Scientist: Which surface of the target does the binder cover? The target is a PadR family transcriptional regulator from Bacillota, possibly just one domain, and the binder is a 63-residue minibinder.

Target: MTVDKSLLAGSTTMLVLKLLDGQDMYGYQMIEELARRSERAFALKTGTLYPLLHSLEEKELIRSYEKDEGAARPRRYYHLECKGQHLLREKEVEWATFTTAVDRVLKGGVCLGSA

Starting binder: SRERRFERMMRFLRRLIEEGEVRLGEMHFQAFTDEWDAKGKLTPEMERQVLAMHRALKRAAAQ

Predicted starting complex, target first:
């Protein structure tokens, strides 16, 4: 079961930056890792990811480098820059505020009514 | 076929280089080759062509 595309689109930047938090990855690796961590709830397409990576690099939120690992060509890895770490933390706070508010509306009666 | 899809992508990338769309070419090249390499779809002949295309894109980007 996958999540509605509009919900994923609103979170994509935060999720991509989060994948790079603490480790460098190449693009397809990010697609596979997002699917793994979300238990296949998120299906990020290459046509969405690679243009986003370009945009994030232009904004200096991430940087890239090539790493020769014996593949057909050197793979391009991405690294989260300090500016990107700052944006990620801002997005995480926004998300926590949003989800807390939504949960209060959806779950408020359950705890009060059954406890 | 796999060979036809690969050849179409290589022709597309060459056209992007000719048109001066090097950055767009790099993005498509990364997306295509990362996926095919991860899925084990590249034959030794395709790997040679991928390396040649990588070099062509690097040359075009340097101009």
């Amino acid at each position: 079961m996958t999540v509605d595309k509009s919900l994923l689109a609103g979170s994509t930047t935060m999720l991509v930056l989060k994948l790079l938090d603490g480790q460098d990855m190449y693009g397809y690796q990010m697609i596979e890792e997002l699917a793994r961590r979300s238990e296949r709830a998120f299906a990020l397409k290459t046509g969405t990811l690679y243009p986003l990576l370009h945009s994030l690099e232009e904004k200096e939120l991430i940087r890239s480098y090539e790493k020769d690992e014996g593949a057909a060509r050197p793979r391009r890895y991405y690294h989260l820059e300090c500016k990107g770490q700052h944006l990620l933390r801002e997005k995480e706070v926004e998300w926590a505020t949003f989800t807390t508010a939504v949960d209060r509306v959806l779950k408020g009666g359950v705890c009060l009514g059954s406890a | 076929s796999r060979e036809r899809r690969f050849e179409r992508m290589m022709r597309f990338l060459r056209r992007l280089i000719e048109e001066g769309e090097v950055r767009l070419g790099e993005m498509h090249f990364q997306a295509f080759t990362d996926e095919w390499d991860a899925k084990g779809k590249l034959t030794p002949e395709m790997e040679r062509q991928v390396l040649a295309m990588h070099r062509a894109l690097k040359r075009a980007a340097a101009q």

Colleague: It covers a helical patch bearing the target's Y28, Y50, P51 and H54, plus a neighbouring loop and strand carrying R73 and R75. The binder meets these with its second and third helices. Every structure and effect on binding here is a computed prediction, presumably a reasonable guess, but not a measurement.

Scientist: The first trial is D37→N. In the binder's second helix, D37 forms a salt bridge with the target's R75. What happens?

Colleague: The substitution is predicted to be very harmful, leaving no reliable pose. Asparagine keeps the size but drops the charge, so the attraction to R75 probably matters.

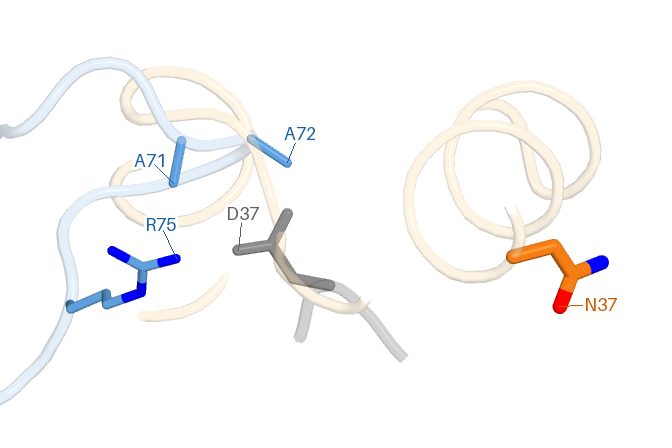
D37→N overlaid on the earlier pose near target A71, A72 and R75, with the old side chain gray, the new one orange and target residues blue. In every panel, a dashed line is a polar contact in that particular model; the text goes by what most predictions agree on, which may be fewer bonds.

Scientist: What about M27→I, in the same helix? The methionine rests against the target's P51 and H54.

Colleague: The modelled interface improves, and this becomes the running best. Isoleucine keeps both contacts and adds the target's Y50, perhaps because its stiffer, branched shape suits these rings. Binder E35 also gains target T46, although binder R23 and Q30 lose some contacts.

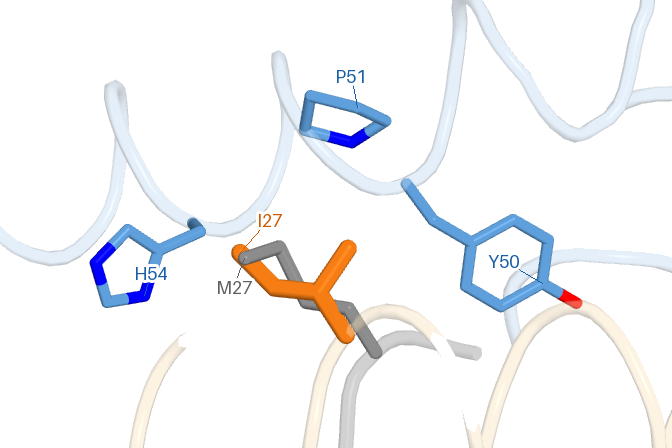
M27→I with target Y50, P51 and H54.

Scientist: Binder E35 now lies against the target's Y28 and T46. How does E35→F fare?

Colleague: It ranks far worse, with no trustworthy placement of the binder. A rigid, nonpolar ring may be a poor substitute for a flexible acid here.

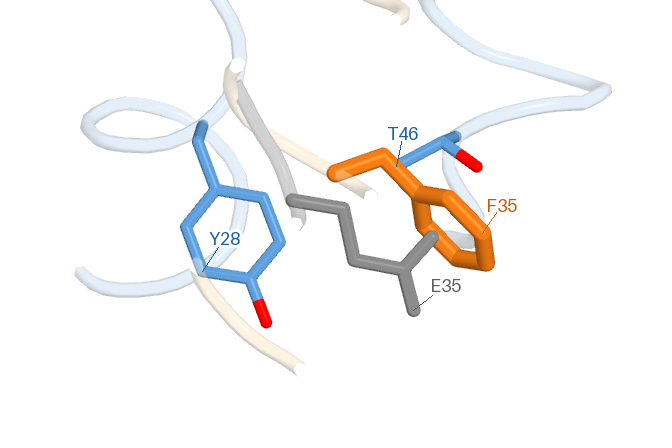
E35→F overlaid on the earlier pose near target Y28 and T46.

Scientist: L42 sits in a binder loop and has no consistent contact with the target. And L42→F?

Colleague: The predicted effect is strongly negative. Phenylalanine only grazes the target's R73. Binder Q30 regains target R76 and Y78, but binder E35 loses T46 and binder H54 loses P74. The larger residue may shift how the helices sit.

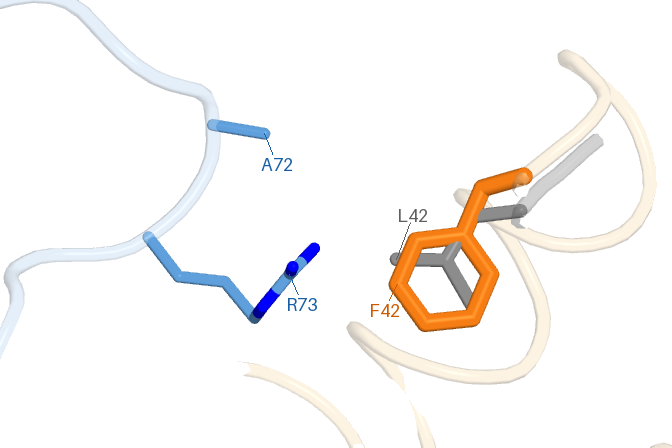
L42→F with target A72 and R73.

Scientist: Next is D34→F, in the second helix. D34 hydrogen-bonds to and leans on the target's Y50, and pairs with its R73.

Colleague: That is predicted to be highly deleterious, and no convincing complex emerges. Phenylalanine can supply neither the hydrogen bond nor the salt bridge, which likely accounts for it.

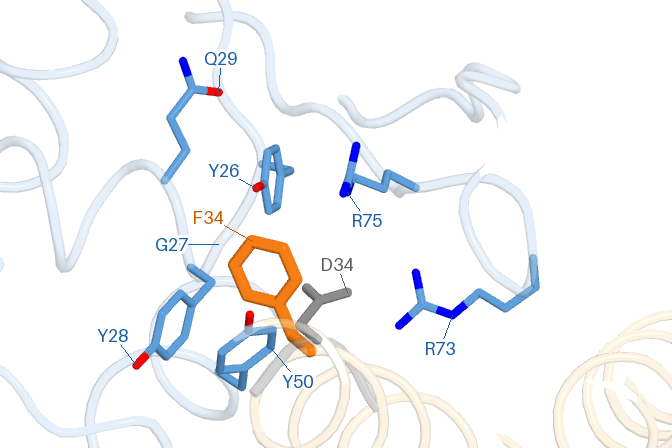
D34→F overlaid on the earlier pose near target Y28, Y50 and R73.

Scientist: One turn earlier, binder A31 touches the target's Y50. What does A31→D do?

Colleague: The modelled interface deteriorates sharply, and the pose becomes uncertain. Pressing a charged group against the tyrosine probably costs it water without enough in return.

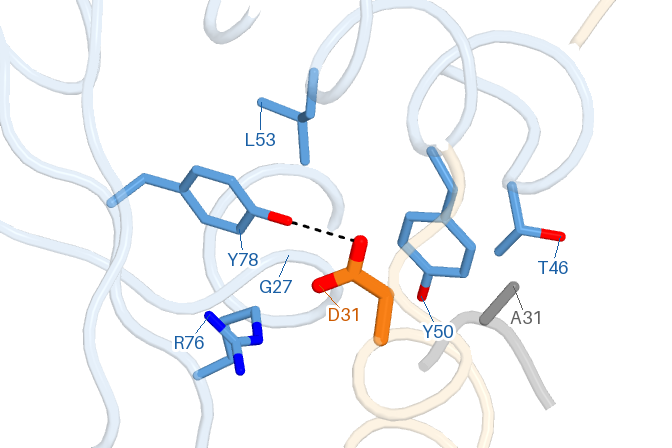
A31→D with target T46, Y50 and L53.

Scientist: And R23→Y? In the running best, this second-helix arginine lies against the target's H54.

Colleague: It ranks worse. Tyrosine still meets that histidine, and binder Q30 picks up target R76, while binder E35 loses T46. The contacts at position 23 itself don't explain the drop.

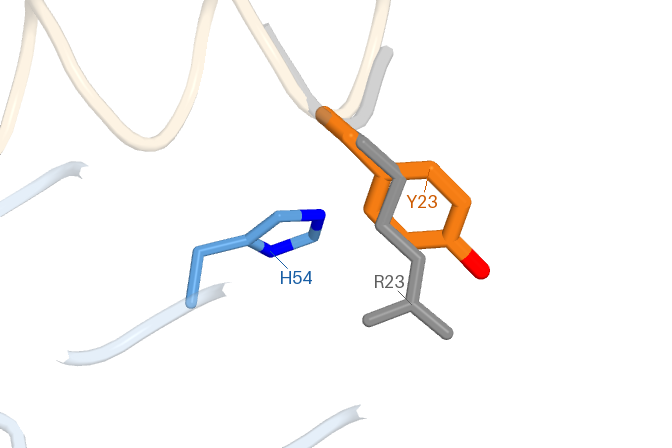
R23→Y with target H54.

Scientist: Back at binder D37, with its salt bridge to the target's R75, what comes of D37→E?

Colleague: This is predicted to be beneficial and joins M27→I in the running best. Glutamate pairs with both R73 and R75. Its extra methylene seems to let the same charge reach both arginines.

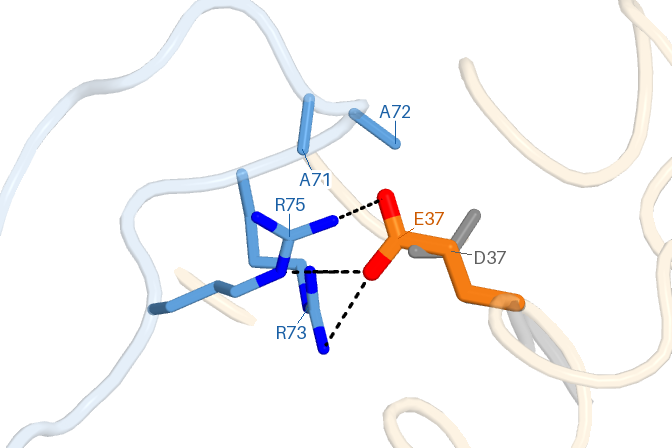
D37→E with target A71, A72, R73 and R75.

Scientist: How about E35→N, where the binder's glutamate touches target Y28 and T46?

Colleague: The predicted effect is negative. Asparagine keeps Y28 but loses T46, plausibly because it is shorter. Both replacements of E35 also remove the charge, so shape and charge can't be separated.

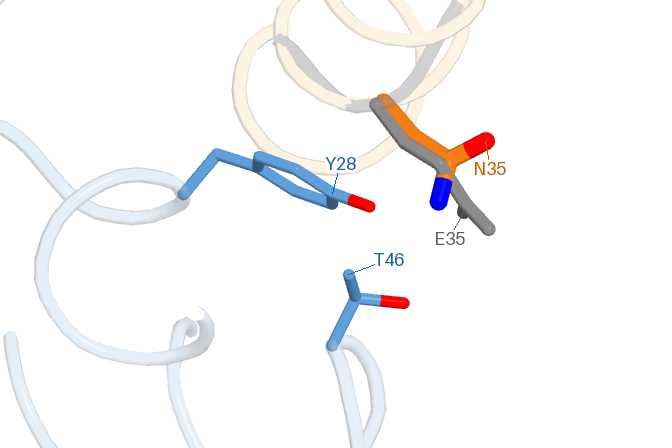
E35→N with target Y28 and T46.

Scientist: Q30, also in the second helix, sits against the target's Y50. What is the outcome of Q30→E?

Colleague: It ranks far worse, and the binder has no dependable pose. The shape hardly changes, so the likely trouble is the added charge beside Y50 or the loss of the amide as a hydrogen-bond donor.

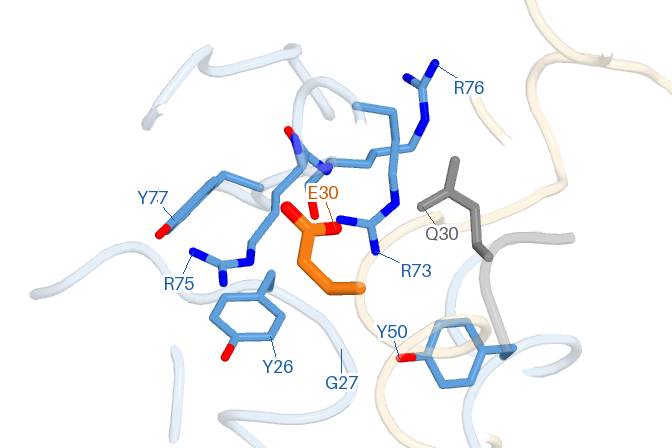
Q30→E overlaid on the earlier pose near target Y50, R73 and R76.

Scientist: Then comes A31→G, removing the binder's methyl group from beside target Y50.

Colleague: That is predicted to be harmless, though no gain, so alanine stays. Glycine just brushes the target's T46 and Y50. The methyl group apparently contributes little.

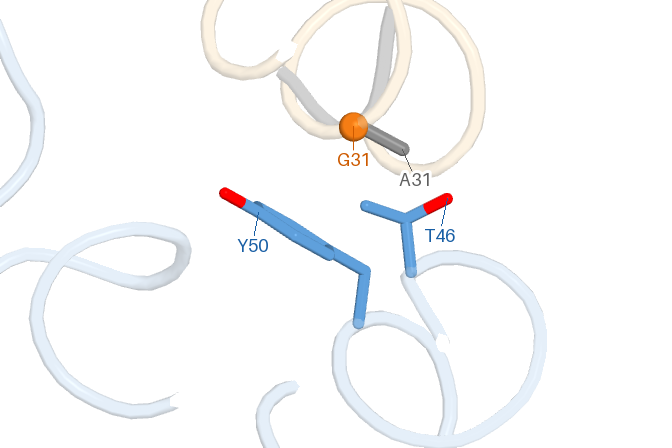
A31→G with target T46 and Y50.

Scientist: Binder E37 bridges the target's R73 and R75. What follows from E37→W?

Colleague: The modelled interface deteriorates badly. Tryptophan lies against target A71 and R75, but both salt bridges vanish, as do the contacts of binder E35 with T46 and binder H54 with P74. As with asparagine, the missing charge is the probable cause.

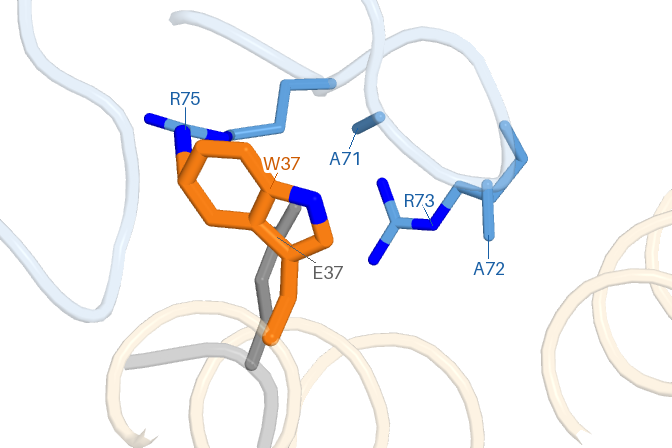
E37→W with target A71, A72, R73 and R75.

Scientist: And I27→T? The binder's isoleucine covers target Y50, P51 and H54.

Colleague: It is predicted to be very harmful, with no credible docking. Threonine is also branched, but smaller and polar, so branching alone seems insufficient without the hydrophobic bulk.

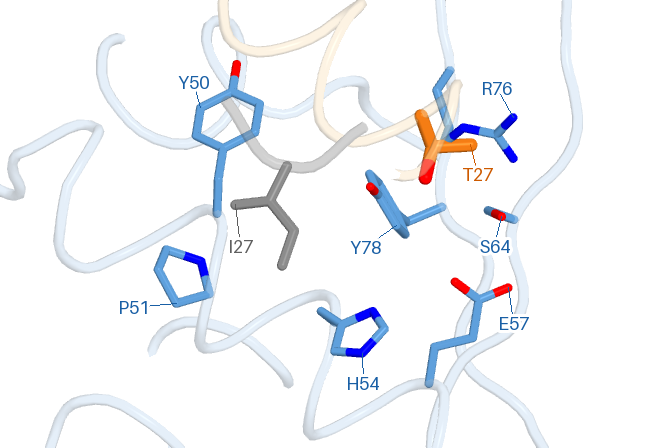
I27→T overlaid on the earlier pose near target Y50, P51 and H54.

Scientist: D34→F comes up again, now with E37 in the binder. D34 still holds target Y50 and R73. Does the new background matter?

Colleague: The variant again ranks far worse and lacks a reliable pose. E37's own bridge to R73 apparently can't compensate for replacing the aspartate with a ring.

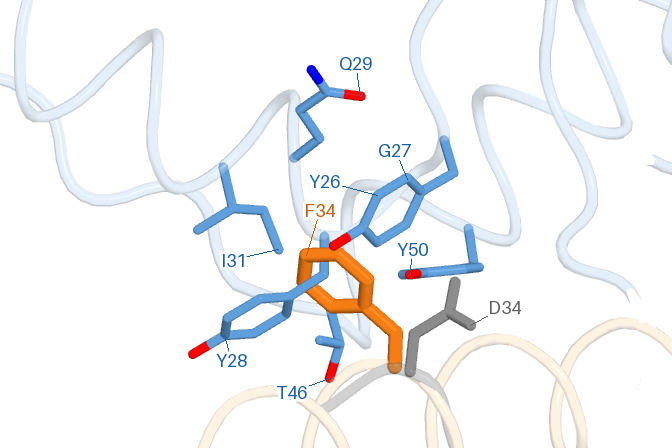
D34→F overlaid on the earlier pose near target Y26, Y28 and Y50.

Scientist: Binder R23 currently touches the target's H54 and forms a salt bridge with its E58. What about R23→H?

Colleague: That is predicted to be neutral, and arginine is kept. Histidine retains the H54 contact without the salt bridge, which suggests the bridge is dispensable. Why tyrosine fares worse remains unclear.

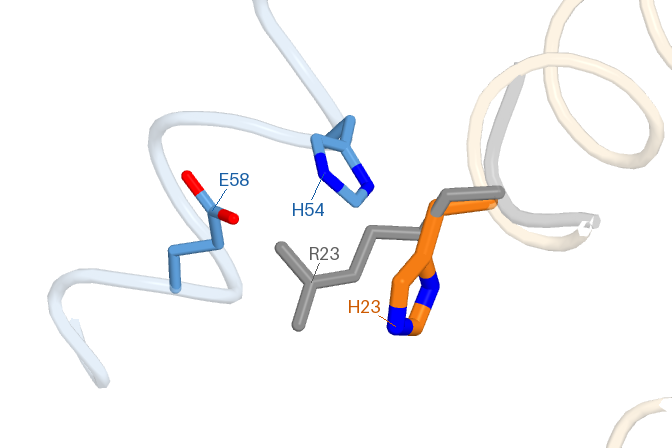
R23→H with target H54 and E58.

Scientist: Further along the second helix, A38 meets the target's Y28. How does A38→I do?

Colleague: The predicted effect is severely negative, and no clear pose is found. The helix probably passes too close to Y28 to leave room for a branched side chain.

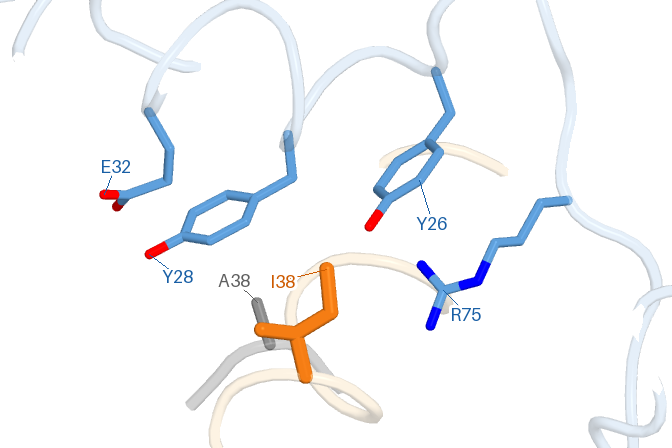
A38→I with target Y26, Y28, E32 and R75.

Scientist: What if binder A31, against target Y50, undergoes A31→E?

Colleague: It ranks worse. Glutamate touches Y50 and T46 and hydrogen-bonds to the latter, while binder E35 loses T46. Its length may let it find a polar partner more easily than aspartate, but small, uncharged residues seem to fit best.

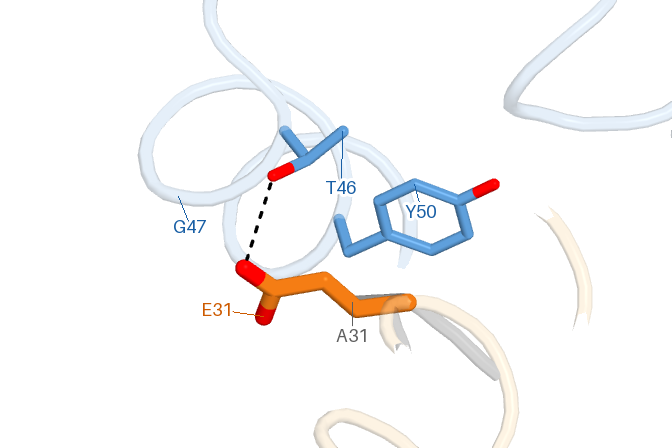
A31→E with target T46, G47 and Y50.

Scientist: In the binder's third helix, K58 makes a salt bridge with the target's E66. And K58→H?

Colleague: The design ranks about the same, so lysine remains. Histidine touches and hydrogen-bonds to E66, and the binder's H54 adds another hydrogen bond to it. These may offset the lost salt bridge.

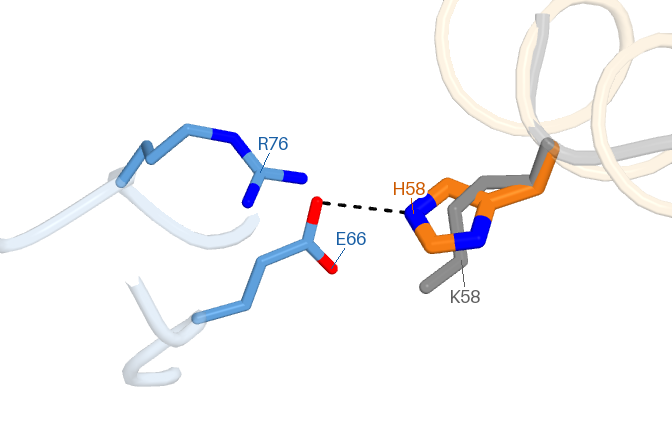
K58→H with target E66 and R76.

Scientist: I27→M restores the binder's original residue, where isoleucine contacts target Y50, P51 and H54. What happens?

Colleague: The modelled interface deteriorates greatly. Methionine reaches the same three residues, so those contacts don't explain it. Binder E35 does lose T46, hinting that isoleucine helps seat the whole helix.

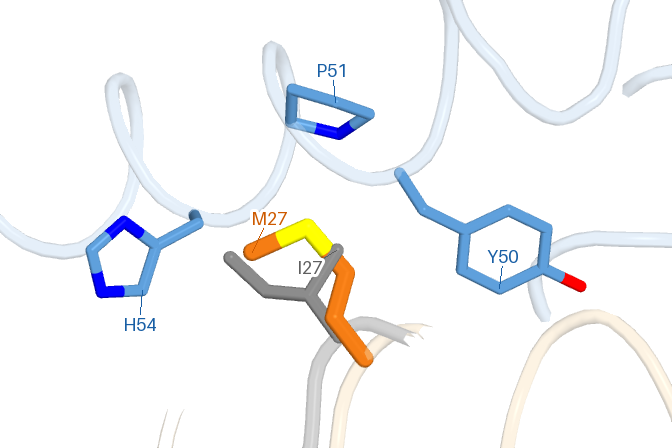
I27→M with target Y50, P51 and H54.

Scientist: Which design comes out best overall?

Colleague: The one carrying M27→I/D37→E. It ranks far better than the start, and its interface is predicted with confidence.

Final binder: SRERRFERMMRFLRRLIEEGEVRLGEIHFQAFTDEWEAKGKLTPEMERQVLAMHRALKRAAAQ

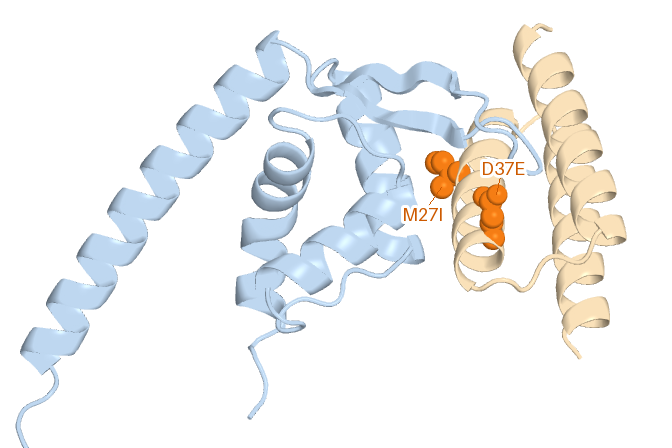
The final complex, with the target pale blue, the binder pale orange and the side chains that differ from the start as orange spheres.

Scientist: So what does this target want from a binder?

Colleague: The predictions favor a second helix that combines close packing with well-placed acids. At binder position 27, they prefer isoleucine against the target's Y50, P51 and H54. They favor aspartate at 34, engaging Y50 and R73, and glutamate at 37, reaching R73 and R75. Glutamate at 35 lies against Y28 and T46, and that T46 contact disappears in several variants that rank worse, though it may only reflect how the helix sits.

Acids aren't welcome everywhere. Beside the target's Y50, the predictions favor neutral glutamine at binder position 30 and alanine or glycine at 31, and beside Y28 they favor alanine at 38. The outer positions 23 and 58 each tolerate histidine. They argue against charge at 30 or 31, threonine or methionine at 27, uncharged replacements at 34, 35 or 37, a bulkier residue at 38 or 42, and tyrosine at 23.